User: The site is an exposed strand edge on the THUMP domain of a probable tRNA sulfurtransferase from Bacillus pumilus. How can a 76-residue minibinder satisfy its backbone hydrogen bonds while covering the greasy and charged side chains nearby?

Target: EPISEQLKGVFGIQSFSLAVKCETNLDAIKEAALTAVQEVYEQGNTFKVSTKRSYKQFELDSNEMNREIGGHVLRNTENLTVNVKQPDVHLRIEIREQATYITFKD

Starting binder: SPILEAIFELIPSEEGRRRVRRLVRRIVRLLRRLGIRASSRERGNRIIIFVDVSSRRMRFVRNLIERIVRRFRASQ

Predicted complex (target, then binder):
Amino acid sequence: EPISEQLKGVFGIQSFSLAVKCETNLDAIKEAALTAVQEVYEQGNTFKVSTKRSYKQFELDSNEMNREIGGHVLRNTENLTVNVKQPDVHLRIEIREQATYITFKD
Amino acid sequence: SPILEAIFELIPSEEGRRRVRRLVRRIVRLLRRLGIRASSRERGNRIIIFVDVSSRRMRFVRNLIERIVRRFRASQ
């Protein structure tokens, strides 16, 4: 192949992501996470929540957040189950003092 | 209320940066034409589009941006 064809994948963008920014409090995070999952999930999907707590003084640790957010999503979303190894929907939550960011991995 | 952020991590390439800046400007202009408040900011190797969009339109906006970016990457 011409060298130009081999280089076509090396332009401008190293990575791209979409994030939802919300207030750093449990209720706002729960609602933002639920909305985000419901916007993308399909019936029968599996999901996982992964929380990174950069704000160390936040009231819940990462494991507690995973349970709280996961529980809220499951209780409010039909036909969704958990798979920690190969989830269809992998929700990533990063808690910072000024704001919380919610993204999807993969 | 939540804000959607579209985050572009840039490869350090002058040509690539110019192309992504044009892409970002096109996305912001399109969103504004649709009545959606949007802006962008460049900091270091990142360009971020900030979209102030209601939950009702969130899925539409997300899908629109993802489609545009996917087509851009495929055309490179």
């Amino acid at each position: 192949e011409p060298i130009s064809e081999q280089l076509k994948g090396v332009f401008g963008i190293q990575s791209f992501s979409l994030a939802v920014k919300c207030e750093t409090n449990l209720d706002a995070i729960k609602e933002a996470a639920l909305t985000a999952v419901q916007e993308v999930y399909e019936q029968g999907n599996t999901f996982k929540v992964s929380t990174k707590r950069s704000y160390k003084q936040f009231e819940l640790d990462s494991n507690e957040m995973n349970r709280e957010i996961g529980g809220h999503v499951l209780r409010n979303t039909e036909n969704l189950t958990v798979n920690v190894k190969q989830p269809d929907v992998h929700l990533r939550i990063e808690i910072r003092e000024q704001a919380t960011y919610i993204t999807f991995k993969d | 209320s939540p804000i959607l952020e579209a985050i572009f991590e840039l490869i350090p390439s002058e040509e690539g940066r110019r192309r992504v800046r044009r892409l970002v400007r096109r996305i912001v202009r399109l969103l504004r034409r649709l009545g959606i408040r949007a802006s962008s900011r460049e900091r270091g190797n990142r360009i971020i589009i900030f979209v102030d969009v209601s939950s009702r339109r969130m899925r539409f906006v997300r899908n629109l941006i993802e489609r545009i970016v996917r087509r851009f990457r495929a055309s490179q």

Expert: The binder's first strand pairs with the target's, roughly from Q14 to K21, while its second helix covers target I13, F16 and L18. Nothing here has been made or tested; structures and binding effects alike are predictions. Each candidate mutates the incumbent, the best binder so far.

User: Where does E5→L land relative to the starting binder?

Expert: Above it, as predicted. On the first strand, glutamate hydrogen-bonds through its backbone to target A19 and leans on K21. Leucine keeps both and adds side-chain contact with target A19 and Y101, probably suiting this largely nonpolar patch better than a carboxylate. This candidate becomes the incumbent.

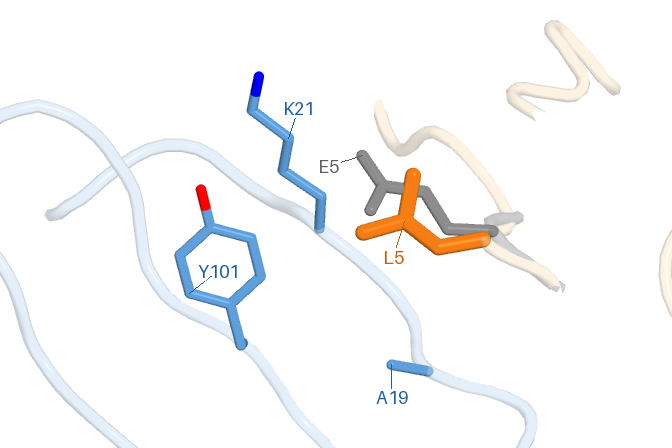
E5→L beside target A19, K21 and Y101, with the old side chain gray, the new one orange and target residues blue. Here and below, any dashes link polar atoms that lie close in one sampled model; the text counts only contacts that most of the models share.

User: How does a candidate with I3→V, A6→R and E15→A fare?

Expert: Far worse, with no reliable bound arrangement predicted. In the incumbent's strand, I3 pairs with target K21 and A6 touches target F16; E15, in the first helix, has no lasting contact. Arginine may crowd alanine's space, but the three effects cannot be separated.

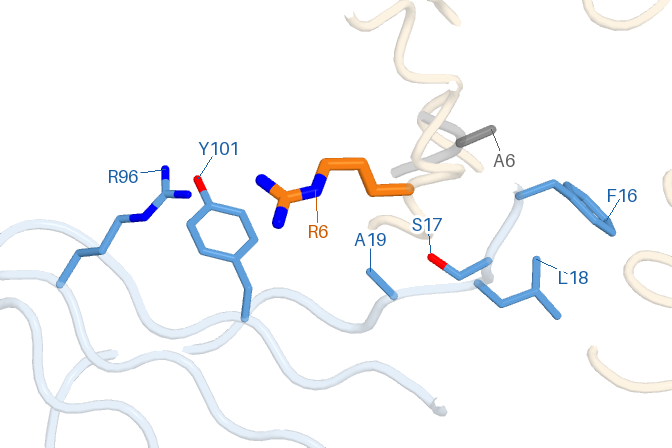
A6→R with target F16, S17, L18, A19, R96 and Y101.

User: Imagine changing only P12→N. How would affinity compare?

Expert: Predicted affinity is roughly unchanged. Neither loop residue steadily touches the target, though the binder's neighboring I11 loses contact with target I13. The incumbent stays.

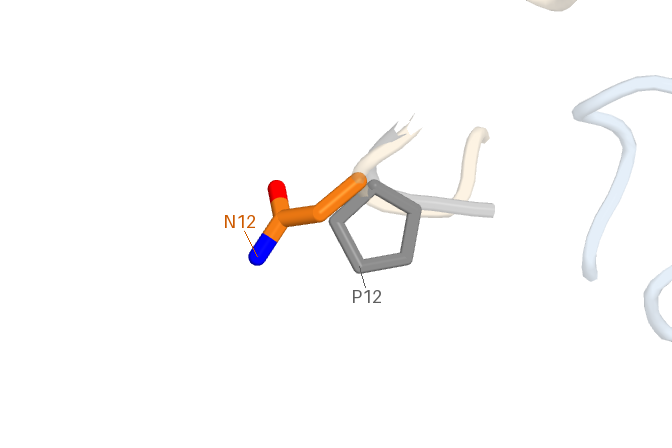
P12→N, with no target residue near enough to draw.

User: What is the net effect of I3→E?

Expert: Essentially none is predicted. Glutamate keeps the backbone bond to target K21 and adds a salt bridge to it. Water may compete too well for those charges to pay off, and I3 stays.

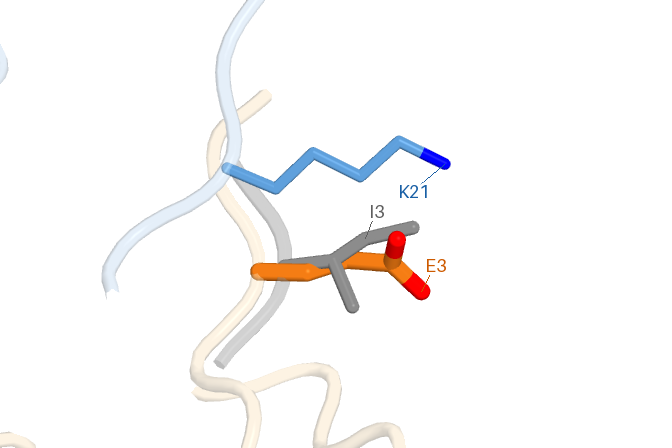
I3→E beside target K21.

User: Good or bad for binding: A6→H with E9→A?

Expert: Very bad, the predictions say. Position 9 keeps its backbone bonds to target Q14 and S15. Histidine at 6 reaches target L18 as well as F16, and binder S55 gains target T35. However, binder I65 and V69 lose F16, and E66 loses L18. The bulkier ring may displace the second helix, though E9→A could contribute.

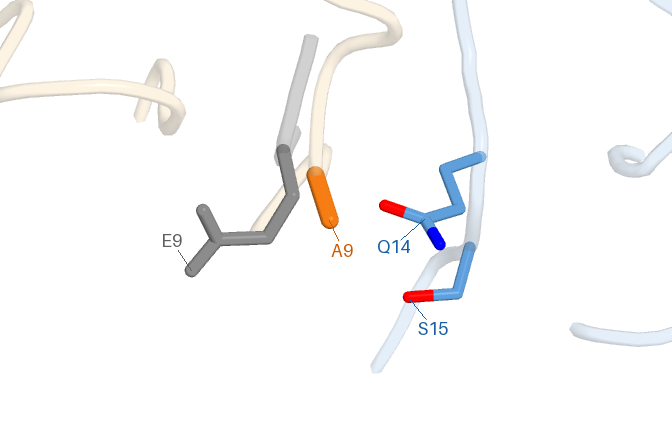
E9→A beside target Q14 and S15.

User: Where do F8→I, R59→I and E66→Y together land?

Expert: Below the incumbent in predicted binding. Isoleucine at 8 still meets target I13 and F16. In the second helix, position 59 keeps target E39 but loses its hydrogen bond to Q38, while position 66 gives up target L18 and only grazes F16. Binder L5 also loses side-chain contact with target A19. Any of these could matter.

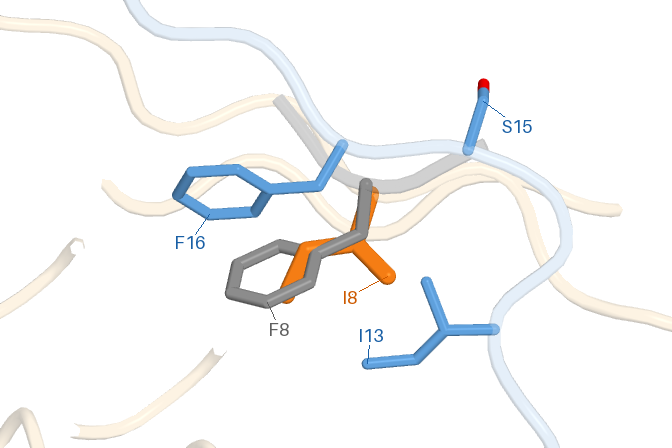
F8→I among target I13, S15 and F16.

User: How does F8→Y fare on its own?

Expert: Far worse in the predictions. Both rings rest against target I13 and F16, so the contacts don't explain it. Possibly the added hydroxyl is buried without a hydrogen-bonding partner.

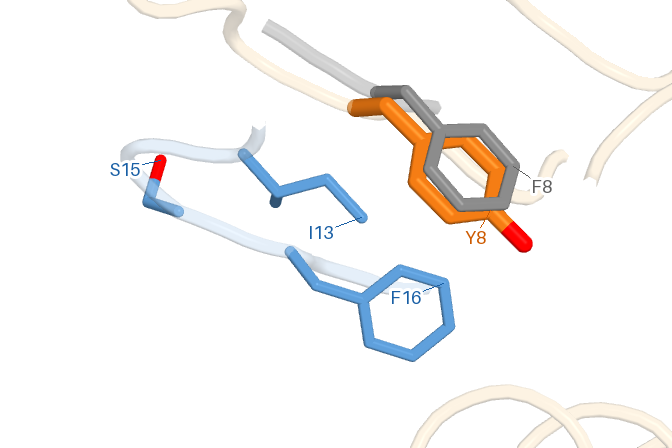
F8→Y among target I13, S15 and F16.

User: Suppose the incumbent carries L5→Y and I11→L. How would affinity compare?

Expert: It is predicted to be much lower. Tyrosine retains target A19, K21 and Y101. Leucine in the loop retains target G12, I13 and Q14 and adds G9, while binder M58 gains target V20. These contacts offer no explanation, and neither mutation is isolated.

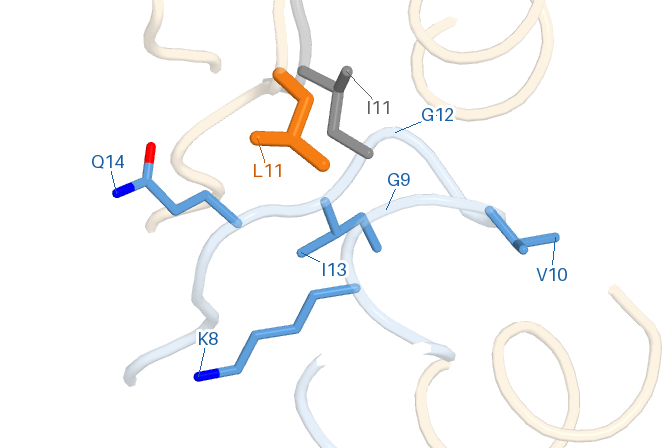
I11→L beside target K8, G9, V10, G12, I13 and Q14.

User: What is the net effect of L5→W, L10→W and R19→M?

Expert: A large predicted loss, with no dependable placement on the target. Binder L10 only brushes target G12 and Q14 beforehand, as R19 does F11, whereas L5 is well seated. Two tryptophans may overcrowd the strand, but the cause is unresolved.

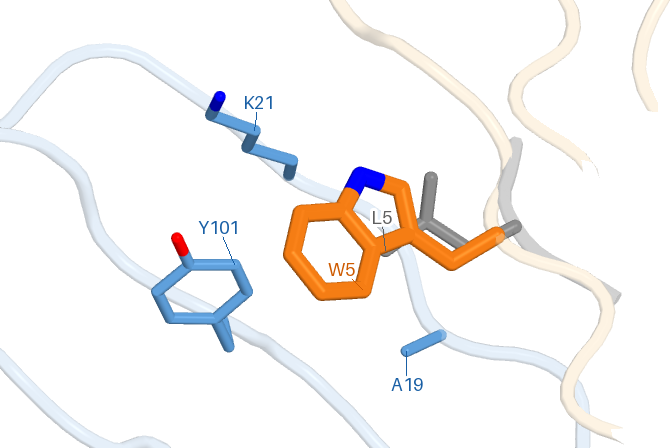
L5→W beside target A19, K21 and Y101.

User: Good or bad: R73→T?

Expert: Neither, by prediction. Late in the second helix, the incumbent's arginine has no persistent contact. Threonine touches target L7 and V10 without evident benefit, so R73 stays.

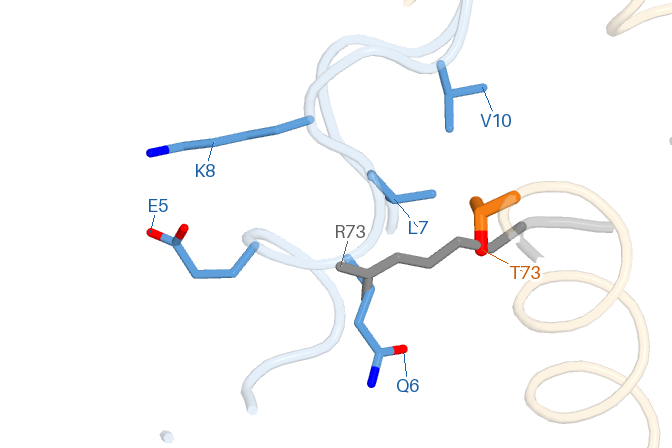
R73→T near target E5, Q6, L7, K8 and V10.

User: Where does G16→A land?

Expert: On par in predicted binding. This first-helix glycine skims target F11 and G12. Alanine settles against G12, but binder L5 loses side-chain contact with target A19, and I11 loses target I13. The changes may cancel, and the incumbent stands.

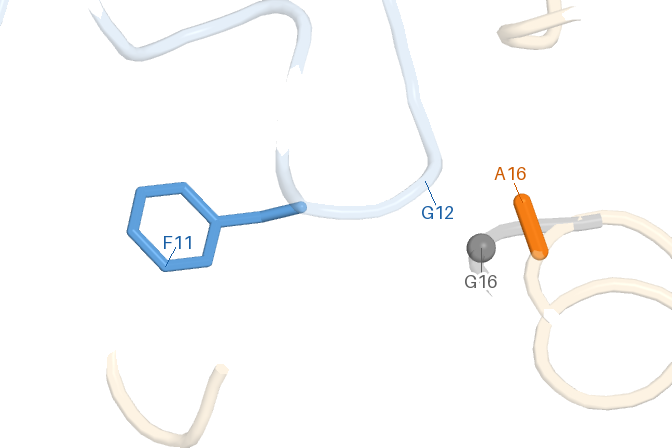
G16→A beside target F11 and G12.

User: How does L5→M fare?

Expert: It is predicted to fare worse. Methionine holds target A19 but loses K21 and Y101, while contacts elsewhere shift both ways. Being nonpolar seems insufficient here; leucine's branched shape probably fills the patch better.

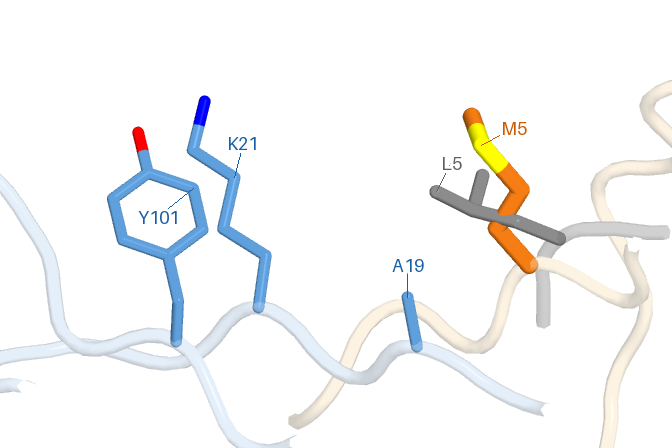
L5→M beside target A19, K21 and Y101.

User: Imagine I11→G together with N63→R. How would affinity compare?

Expert: Higher affinity is predicted. Glycine gives up isoleucine's side-chain contacts with target G12, I13 and Q14 but keeps the backbone bond to G12. Position 63, in the second helix, has no steady contact either way. Glycine might relax the loop, but the contacts don't explain the gain, and neither mutation can take sole credit. Both enter the incumbent.

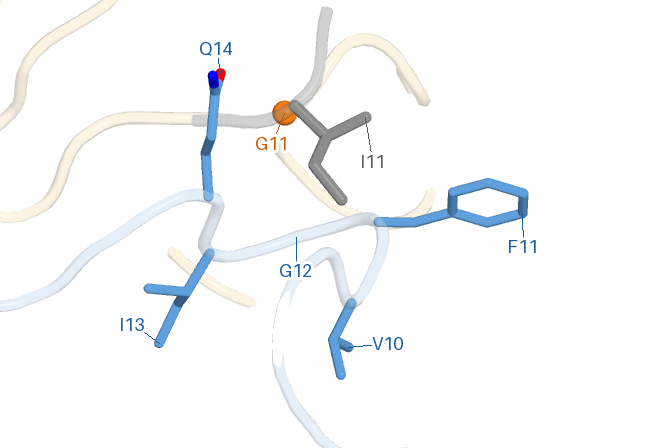
I11→G beside target V10, F11, G12, I13 and Q14.

User: What is the net effect of S13→N with R43→K?

Expert: No appreciable effect is predicted. In the loop, asparagine just reaches target V10 where serine has no regular contact. Position 43, on the second strand, stays uninvolved. Neither is kept.

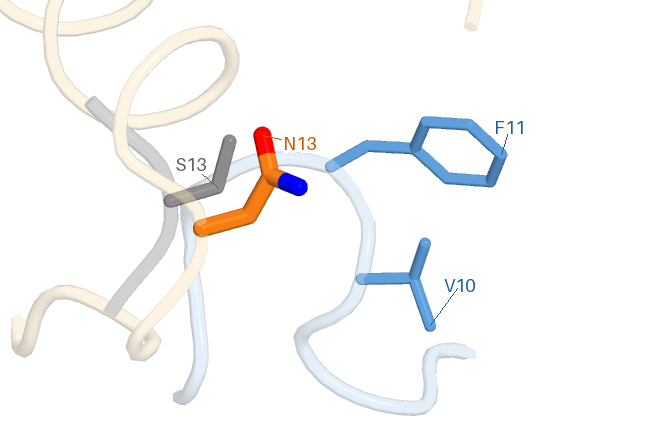
S13→N near target V10 and F11.

User: Good or bad: S13→N with S55→E and M58→R?

Expert: Good, according to the predictions. Asparagine now rests against target F11. In the second helix, glutamate at 55 sits against target T35, which serine hardly reaches, and arginine at 58 adds a salt bridge to methionine's contact with target E39. Binder P2 and R62 also gain target C22 and V40, respectively. Charge pairing is a plausible contributor, though not isolated. All three join the incumbent.

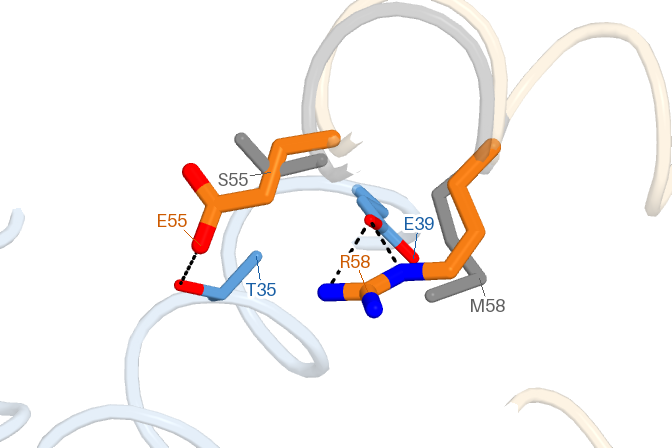
M58→R and S55→E beside target T35 and E39.

User: Where does E55→Q land?

Expert: Level with the incumbent in predicted binding. Both side chains lie against target T35, suggesting that the negative charge is dispensable. E55 stays.

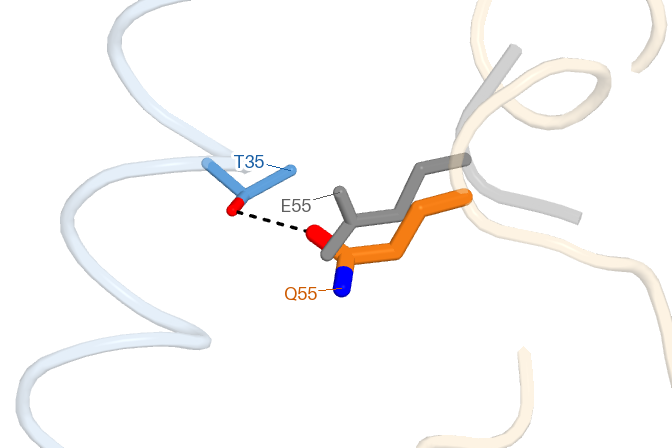
E55→Q beside target T35.

User: How does a candidate with L5→F, L10→M and E66→Y fare?

Expert: Far worse, as modelled. Phenylalanine keeps its backbone bond to target A19 but loses the side-chain contact. Position 10 remains marginal, and tyrosine at 66 adds target F16 to L18. Binder L4 gains target L18, but P2, E55 and R62 lose target C22, T35 and V40, respectively. The added bulk may shift the binder, with no single mutation clearly responsible.

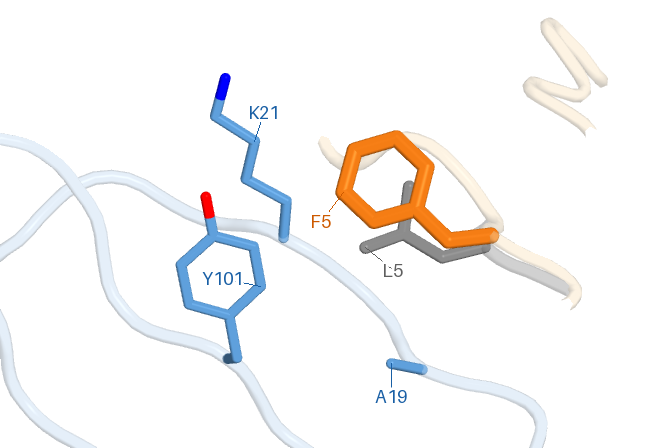
L5→F beside target A19, K21 and Y101.

User: Which design is best overall?

Expert: The one carrying E5→L, I11→G, S13→N, S55→E, M58→R and N63→R. It is predicted to bind far better than the start, with a confidently modelled interface.

Final binder: SPILLAIFELGPNEEGRRRVRRLVRRIVRLLRRLGIRASSRERGNRIIIFVDVSERRRRFVRRLIERIVRRFRASQ

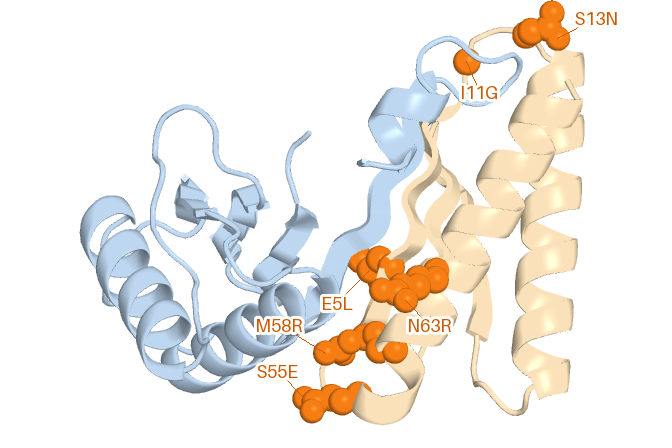
The whole final complex, target pale blue and binder pale orange, with side chains that differ from the start as orange spheres.

User: What does this target want from a binder?

Expert: The predictions favor a paired strand, with binder positions 3, 5, 7, 9 and 11 making backbone bonds along target K21 to G12. Leucine suits position 5, against target A19, K21 and Y101. Small A6 and nonpolar F8 meet target F16, while binder V20, I65, V69 and F72 complete the cover over target I13 and F16.

At the rim, the favored design has glycine at 11, a long polar side chain at 55 against target T35, and arginines at 58 and 62 pairing with target E39. The gains involving 11, 55 and 58 come only from combined mutations.

The predictions argue against tyrosine at 8 and methionine at 5. Aromatics at 5, bulky residues at 6 and tyrosine at 66 also look risky, although they appear only alongside other mutations. An extra contact or salt bridge alone does not ensure a predicted gain.